Researcher: Which surface of the target does this binder cover? The target is Migration and invasion enhancer 1 from mosquitoes (Culicidae), and the design is a 70-residue minibinder.

Target sequence: MENIVKNENINVTPQTRVEIEYCNICNSKPQCLELATIIRERIPDAEVVCRSGRRGSFEVQINDTLVHSKLSSLAFPDYEQVVENVRNAKEGRPVQTVAQQPITECVVQ

Starting design: GPKQEMILDIAQYIMDQIEDYIYEAVKEEFKKEKGVSDEEAENSEEFKAIHSKVMEAVFVFIVRKLRELL

Predicted starting complex, target first:
């Protein structure tokens, strides 16, 4: 049996990193933690960091690419589009700026 | 861009100048409505939520106005 101990000793491709800057004085840490939880559940090997920062911020970066800026859009991101961008980044596909309010209500046409 | 960064810097400066005033004004109104003391208001999660919403609304308003004017 030629089992090498399976563990962290194997060099792994770069982990997908998500950094979320939130506004503590705005009480938006709960939104960051909620989004982080959703990302980790959907993409378990993603590293997600919530970091307090500028007033009015909710800035989502994936591998140092800014995909959402509340400072610019004045709105929180669509969480599902953030997750899809994290998945795209993990799979080597392009990430795109997240829409501030997606129309996700069932418009079946 | 440099213009967006300037607008955010100006907005933050304005917020820094007015935040104590807004905090005290919101707290006094909360105390009046709820019939509570300073300490009770300051420790109230409801007050903290109201103050946070007011601050965000003011910040957003200032940023939008600066974008219209500059």
């Amino acid at each position: 049996m030629e089992n090498i101990v399976k563990n962290e000793n194997i060099n792994v491709t770069p982990q997908t990193r998500v950094e979320i800057e939130y506004c503590n004085i705005c009480n938006s840490k709960p939104q960051c933690l909620e989004l982080a939880t959703i990302i980790r559940e959907r993409i378990p090997d993603a590293e997600v960091v919530c970091r307090s920062g500028r007033r009015g911020s909710f800035e989502v970066q994936i591998n140092d690419t800014l995909v959402h800026s509340k400072l610019s859009s004045l709105a929180f991101p669509d969480y599902e589009q953030v997750v899809e961008n994290v998945r795209n980044a993990k799979e080597g596909r392009p990430v795109q700026t997240v829409a501030q309010q997606p129309i996700t209500e069932c418009v079946v046409q | 861009g440099p213009k967006q960064e300037m607008i955010l810097d100006i907005a933050q400066y304005i917020m820094d100048q007015i935040e104590d005033y807004i905090y005290e004004a919101v707290k006094e109104e909360f105390k009046k409505e709820k019939g509570v003391s300073d300490e009770e208001a300051e420790n109230s999660e409801e007050f903290k939520a109201i103050h946070s919403k007011v601050m965000e609304a003011v910040f957003v308003f200032i940023v939008r106005k600066l974008r219209e004017l500059l």

Modeller: It covers a patch of helices and loops, where the target offers hydrophobic I25, L71 and L74, positively charged R55 and K70, and several accessible backbone groups. The binder meets these with helices 1 and 3. Every structure and outcome here is computed, and none is measured.

Researcher: What does the mutation F59E do? In binder helix 3, F59 rests against the target's R55, G56 and L71.

Modeller: The predicted effect is strongly negative, and the binder can no longer be placed with confidence. Glutamate might seem a good partner for R55, but this spot probably needs the ring's broad nonpolar surface, and burying a charge is costly. F59 stays.

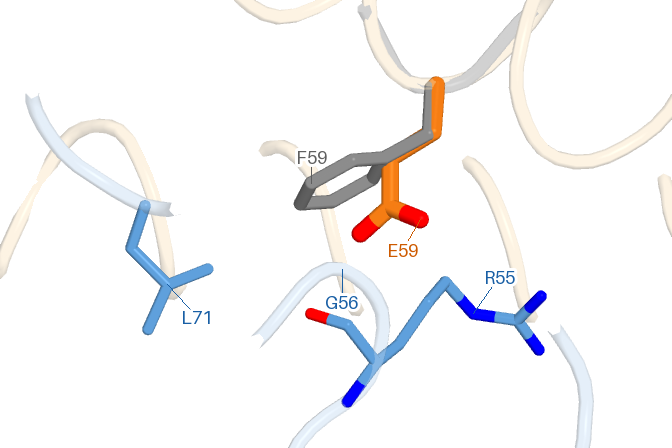
F59E laid onto the earlier pose by target R55, G56 and L71, with the old side chain gray, the new one orange and target residues blue. Here and below, any dashes link polar atoms that lie close in one sampled model; some don't hold up in repeat predictions, and the text doesn't count them.

Researcher: And E19D, in helix 1, where E19 forms a salt bridge with target R55?

Modeller: The predicted effect is neutral, so E19 remains. Aspartate makes the same bridge, suggesting that either acid can reach. Binder S52 loses its hydrogen bond to the backbone of target I25, at no evident net cost.

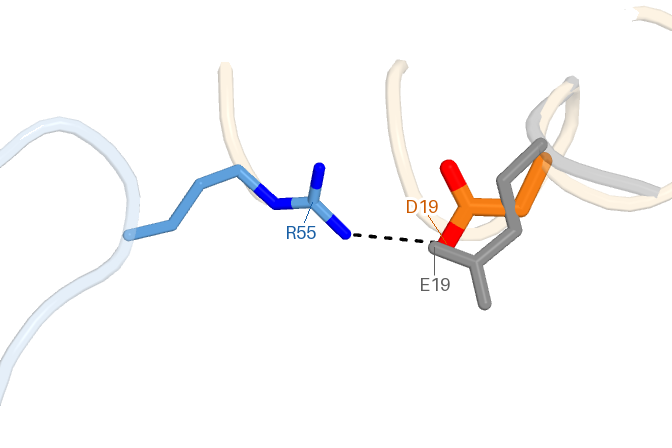
E19D beside target R55, with the old binder laid onto the new pose.

Researcher: Binder L8 leans on target L71 from helix 1. What happens with L8F?

Modeller: It has a large negative predicted effect, and L8 is kept. No reliable pose emerges. Both side chains are hydrophobic, so the likely trouble is shape: a rigid ring may not fit where leucine does.

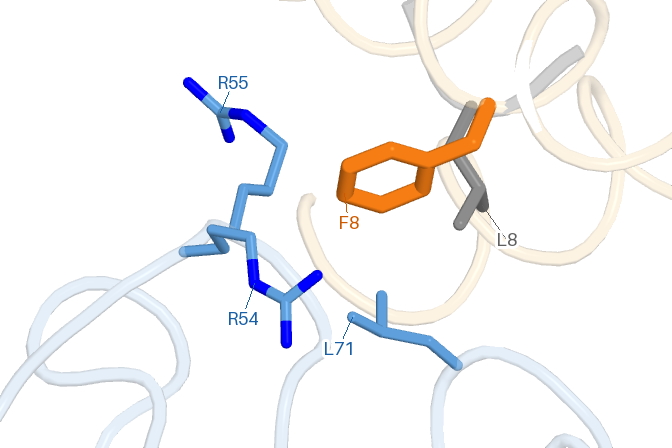
L8F overlaid on the earlier pose, near target R54, R55 and L71.

Researcher: E56D shortens the helix 3 acid that pairs with target K70. How does it fare?

Modeller: The predicted effect is positive, making this the best design so far. D56 keeps the salt bridge and also nestles against target C26. With one less methylene, it plausibly holds its charge in place with a snugger fit.

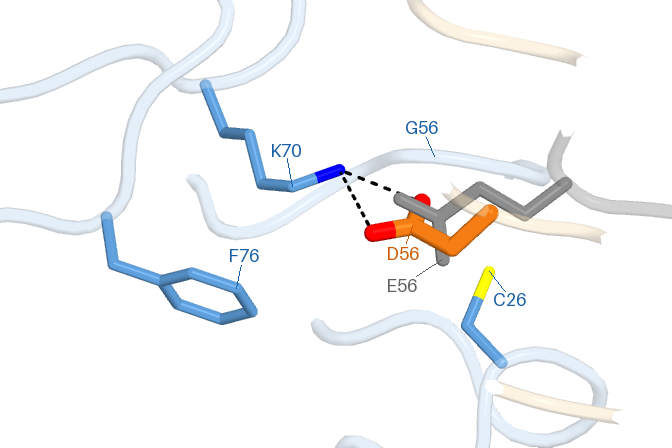
E56D among target C26, G56, K70 and F76.

Researcher: On that background, what about Q12D with M55S? Binder Q12, in helix 1, lies against target R55 and hydrogen-bonds to it, while binder M55, in helix 3, only grazes that arginine.

Modeller: Together their predicted effect is positive, and both carry forward. D12 forms a salt bridge with R55, binder D16 gains another, and S55 has no consistent contact. More negative charge around the arginine is a reasonable explanation, but neither mutation is tested alone.

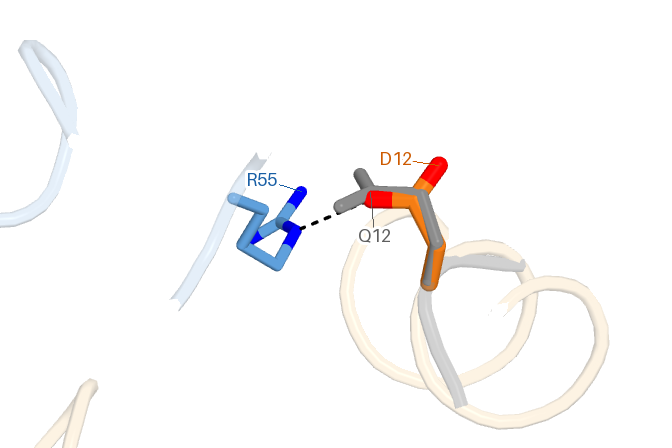
Q12D next to target R55, with the old binder laid onto the new pose.

Researcher: In helix 3, R67 hydrogen-bonds to the backbone of target L71 and S72 and lies against L74. What comes of R67F?

Modeller: The predicted effect is negative, so R67 stays. The ring contacts target T104 instead, and binder Q4 gains a hydrogen bond to S72. Phenylalanine's side chain cannot donate hydrogen bonds, and the new contacts apparently don't repay that loss.

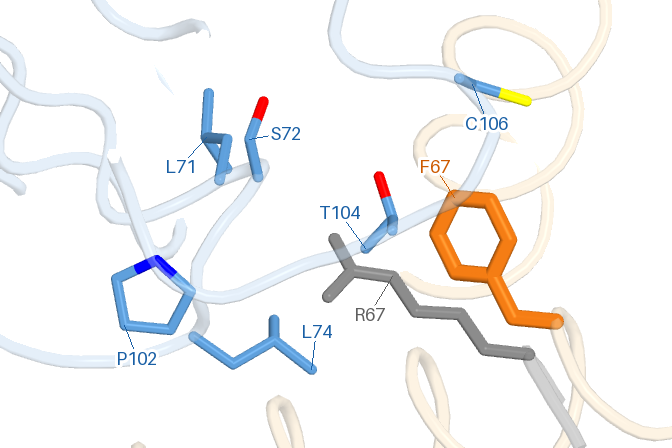
R67F with target L71, S72, L74 and T104.

Researcher: What about the same swap a helical turn away, R64F? R64 sits against target L74.

Modeller: Here the predicted effect is neutral, and R64 is retained. The ring also rests on L74. That contact probably depends on nonpolar surface, which either a ring or arginine's carbon chain can supply.

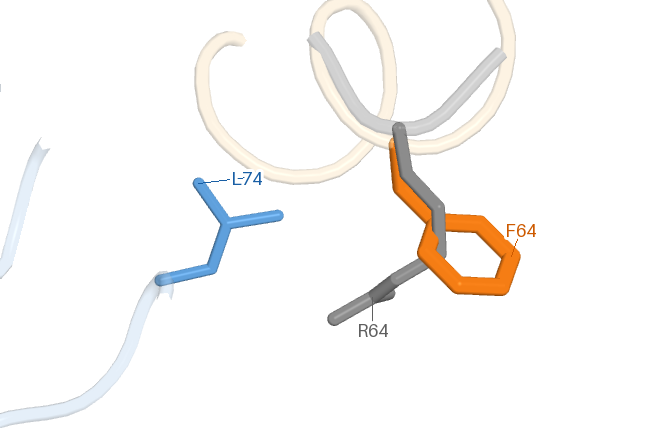
R64F alongside target L74.

Researcher: Suppose F59S and R67I come together. F59 covers target R55, G56 and L71, while R67 engages L71, S72 and L74.

Modeller: The pair's predicted effect is strongly negative, and neither is kept. The binder's placement becomes uncertain. Losing both the ring and the backbone hydrogen bonds is the likely cause, consistent with the earlier single mutations, though their shares can't be separated.

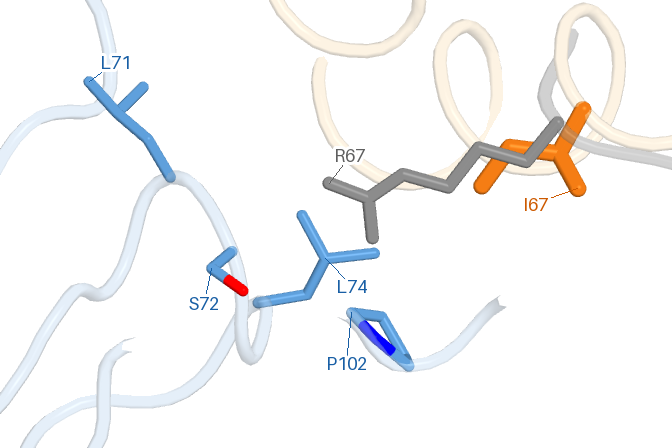
R67I overlaid on the earlier pose, near target L71, S72 and L74.

Researcher: How about Q4H in helix 1 with S55L in helix 3? In the best design so far, neither Q4 nor S55 steadily touches the target.

Modeller: This variant has a positive predicted effect and becomes the best design so far. H4 brushes target L71 and S72, while L55 settles on I25. That hydrophobic pairing could explain the gain, but a contribution from the histidine can't be excluded.

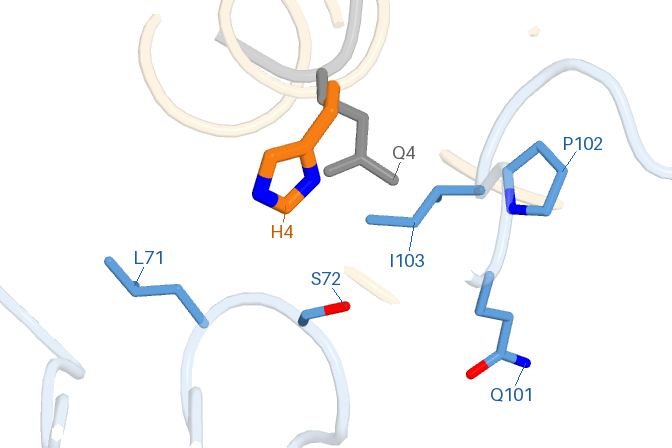
Q4H near target L71, S72, Q101, P102 and I103.

Researcher: Then take L55E with R67V. That changes the leucine on target I25 and the arginine on L71, S72 and L74.

Modeller: The predicted effect is negative by a wide margin, so both are dropped. Binder E55 forms a salt bridge with target R55, and binder H4 gains a hydrogen bond to the L71 backbone, but V67 has no lasting contact. The added bonds seemingly can't replace what leucine and arginine provide together.

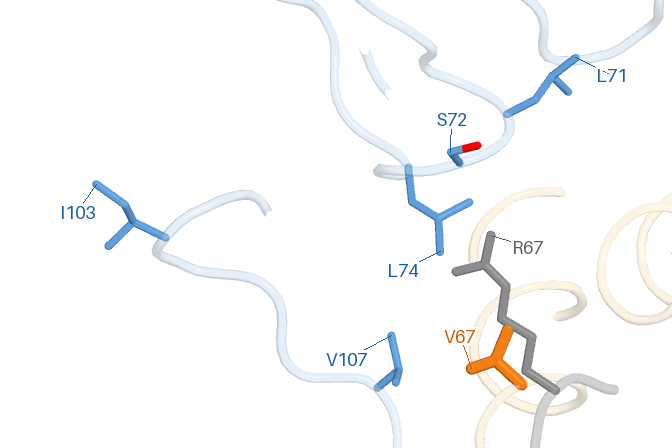
R67V with target L71, S72, L74, I103 and V107.

Researcher: What of L8G plus S52Q? L8 touches target L71. S52, in helix 3, hydrogen-bonds to the backbone of target I25 and lies against C26 and N27.

Modeller: A large negative effect is predicted, and the variant is set aside. There is no trustworthy pose to inspect. Glycine removes the side chain that meets L71 and may loosen helix 1, while glutamine may crowd its site. Either or both could be responsible.

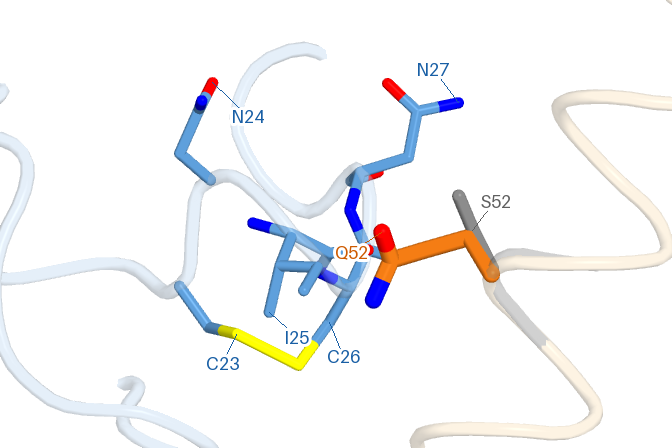
S52Q overlaid on the earlier pose, by target I25, C26 and N27.

Researcher: Does K3R change anything? K3, in helix 1, has no regular partner on the target.

Modeller: Its predicted effect is neutral, and K3 stays. Arginine finds no steady partner either, so the swap probably just preserves a charge outside the contact patch.

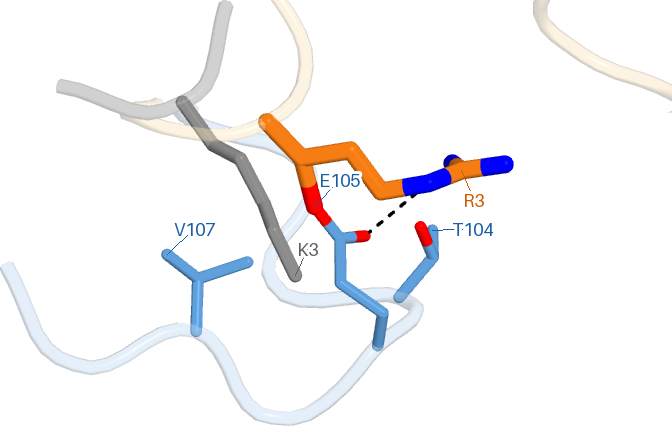
K3R with target T104, E105 and V107.

Researcher: And R67L by itself, replacing the arginine that bonds to the target backbone at L71 and S72 and touches L74?

Modeller: The predicted effect is negative, leaving R67 in place. Leucine only skims target T104, although binder H4 picks up a hydrogen bond to the L71 backbone. As with phenylalanine, a hydrophobic side chain seems a poor substitute for arginine's reach and hydrogen bonds.

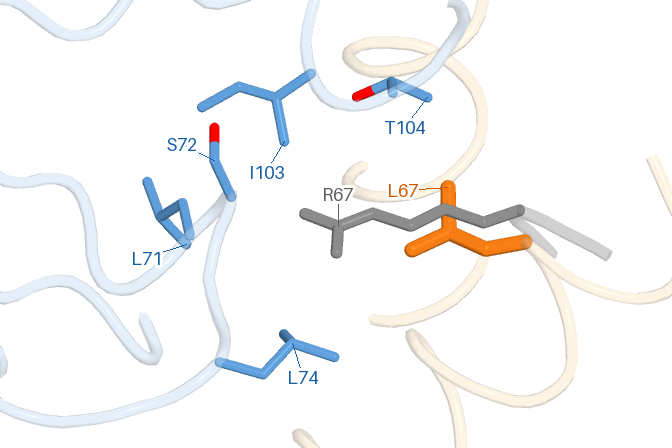
R67L near target L71, S72, L74 and T104.

Researcher: Consider D56T with R64V. D56 pairs with target K70 and touches C26, and R64 rests on L74.

Modeller: Their combined predicted effect is strongly negative, and neither carries forward. T56 hardly reaches C26 or K70, V64 only grazes L74, and binder V60 loses its L74 contact. Binder S52 does gain a hydrogen bond to the C26 backbone. The missing salt bridge and thinner packing may both contribute.

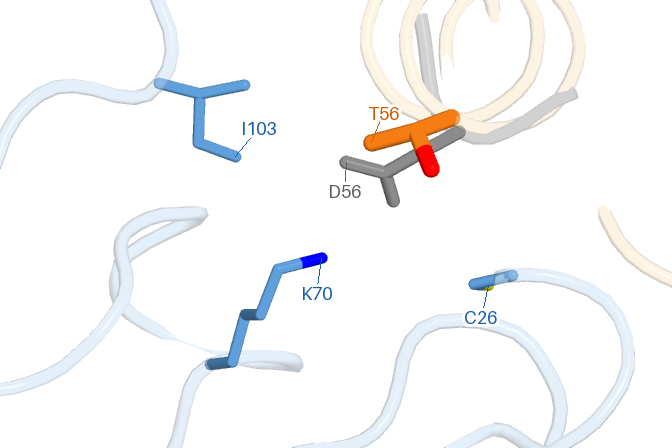
D56T by target C26, K70 and I103, with the old binder laid onto the new pose.

Researcher: What if the mutations are R64T and R67Q? Both arginines touch target L74, and R67 also bonds to the L71 and S72 backbone.

Modeller: The predicted effect comes out negative, so both arginines remain. T64 makes only glancing contact with L74, as does Q67 with S72 and L74, while binder H4 gains a hydrogen bond to the L71 backbone. Glutamine can donate hydrogen bonds but may be too short here, though this variant doesn't isolate it.

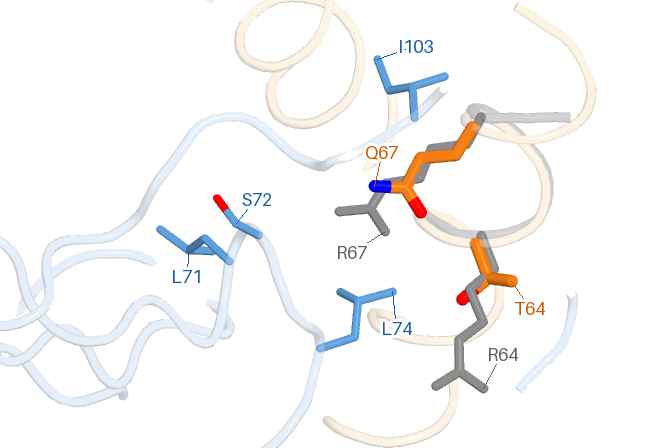
R67Q and R64T with target L71, S72, L74 and I103.

Researcher: Returning to binder L8 and its contact with target L71, what does L8Y do?

Modeller: It has a strongly negative predicted effect and isn't adopted. Tyrosine still lies against L71 and even hydrogen-bonds to its backbone, so the contacts don't explain the result. Taken with L8F, it suggests that aromatic bulk fits poorly here.

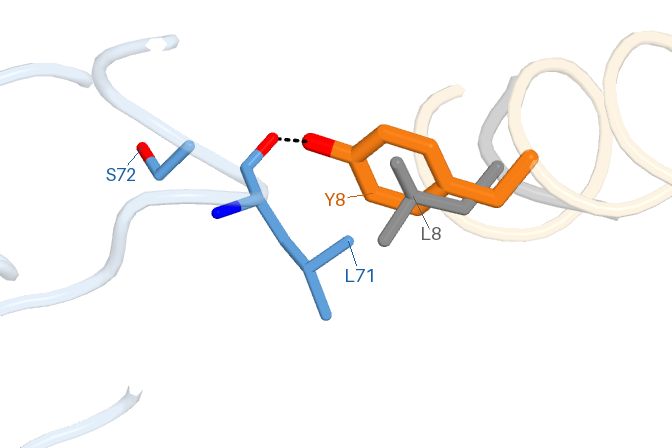
L8Y beside target L71 and S72.

Researcher: And L8I, at that same contact with target L71?

Modeller: The predicted effect is neutral, so the design keeps L8. Isoleucine maintains the contact, and binder H4 now rests on L71 too. An aliphatic side chain of about leucine's size appears to suit the position, with either branching pattern.

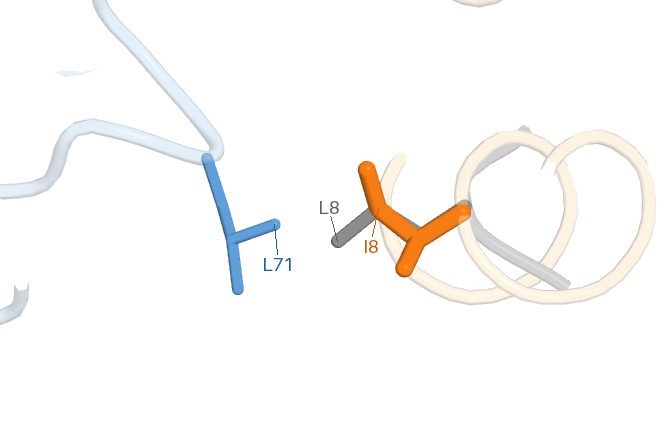
L8I next to target L71.

Researcher: What does S52G do? The serine hydrogen-bonds to the backbone of target I25 and sits against C26 and N27.

Modeller: The predicted effect is positive, and G52 is kept. Glycine only brushes those three residues, so the contacts alone don't account for the gain. Removing the side chain may let helix 3 seat more comfortably. That would fit the poor showing of the variant containing S52Q, although it also carries L8G.

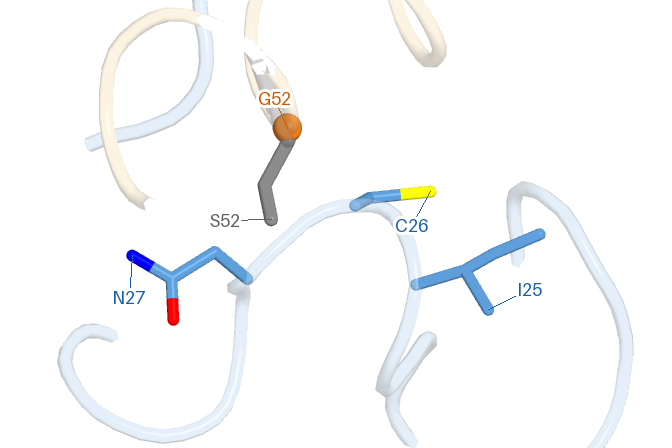
S52G by target I25, C26 and N27, with the old binder laid onto the new pose.

Researcher: Which design comes out best overall?

Modeller: That last variant, which is predicted to be far better than the start. It carries Q4H, Q12D, S52G, M55L and E56D, with position 55 reaching leucine by way of serine, and its interface is modelled with confidence.

Final design: GPKHEMILDIADYIMDQIEDYIYEAVKEEFKKEKGVSDEEAENSEEFKAIHGKVLDAVFVFIVRKLRELL

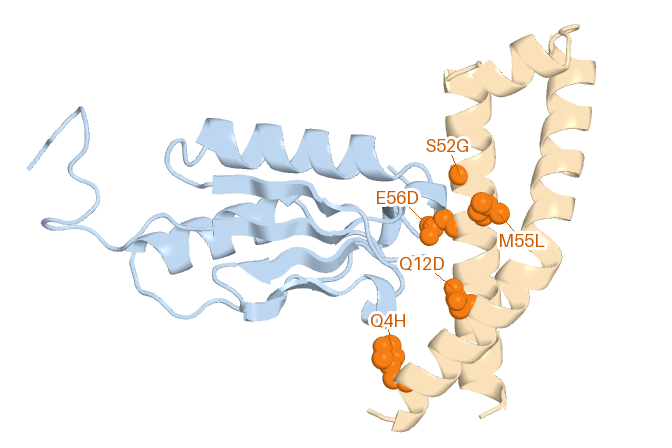
The whole final complex, with the target pale blue, the binder pale orange and side chains that differ from the start as orange spheres.

Researcher: So what does this target want from a binder?

Modeller: The predictions favor acids facing its positive charges. Binder D12, D16 and E19 surround target R55, with either acid serving at position 19. At position 56, aspartate is preferred to glutamate for pairing with target K70.

They also favor well-fitted nonpolar contacts: binder F59 over target R55, G56 and L71, and leucine or isoleucine at position 8 against L71. Binder M15 rests on target R55, and binder L55 on target I25, though neither contribution is isolated. Binder V60, V63 and R64 cover target L74, and phenylalanine does about as well at 64. Position 67 is best served by arginine, which reaches the target backbone at L71 and S72, and position 52 by glycine.

The predictions argue against aromatic rings at binder position 8, glutamate at 59 and hydrophobic replacements at 67. With less certainty, because they appear only in paired mutations, they also discourage glycine at 8, glutamine at 52 or 67, glutamate at 55, threonine at 56, serine at 59 and short side chains at 64.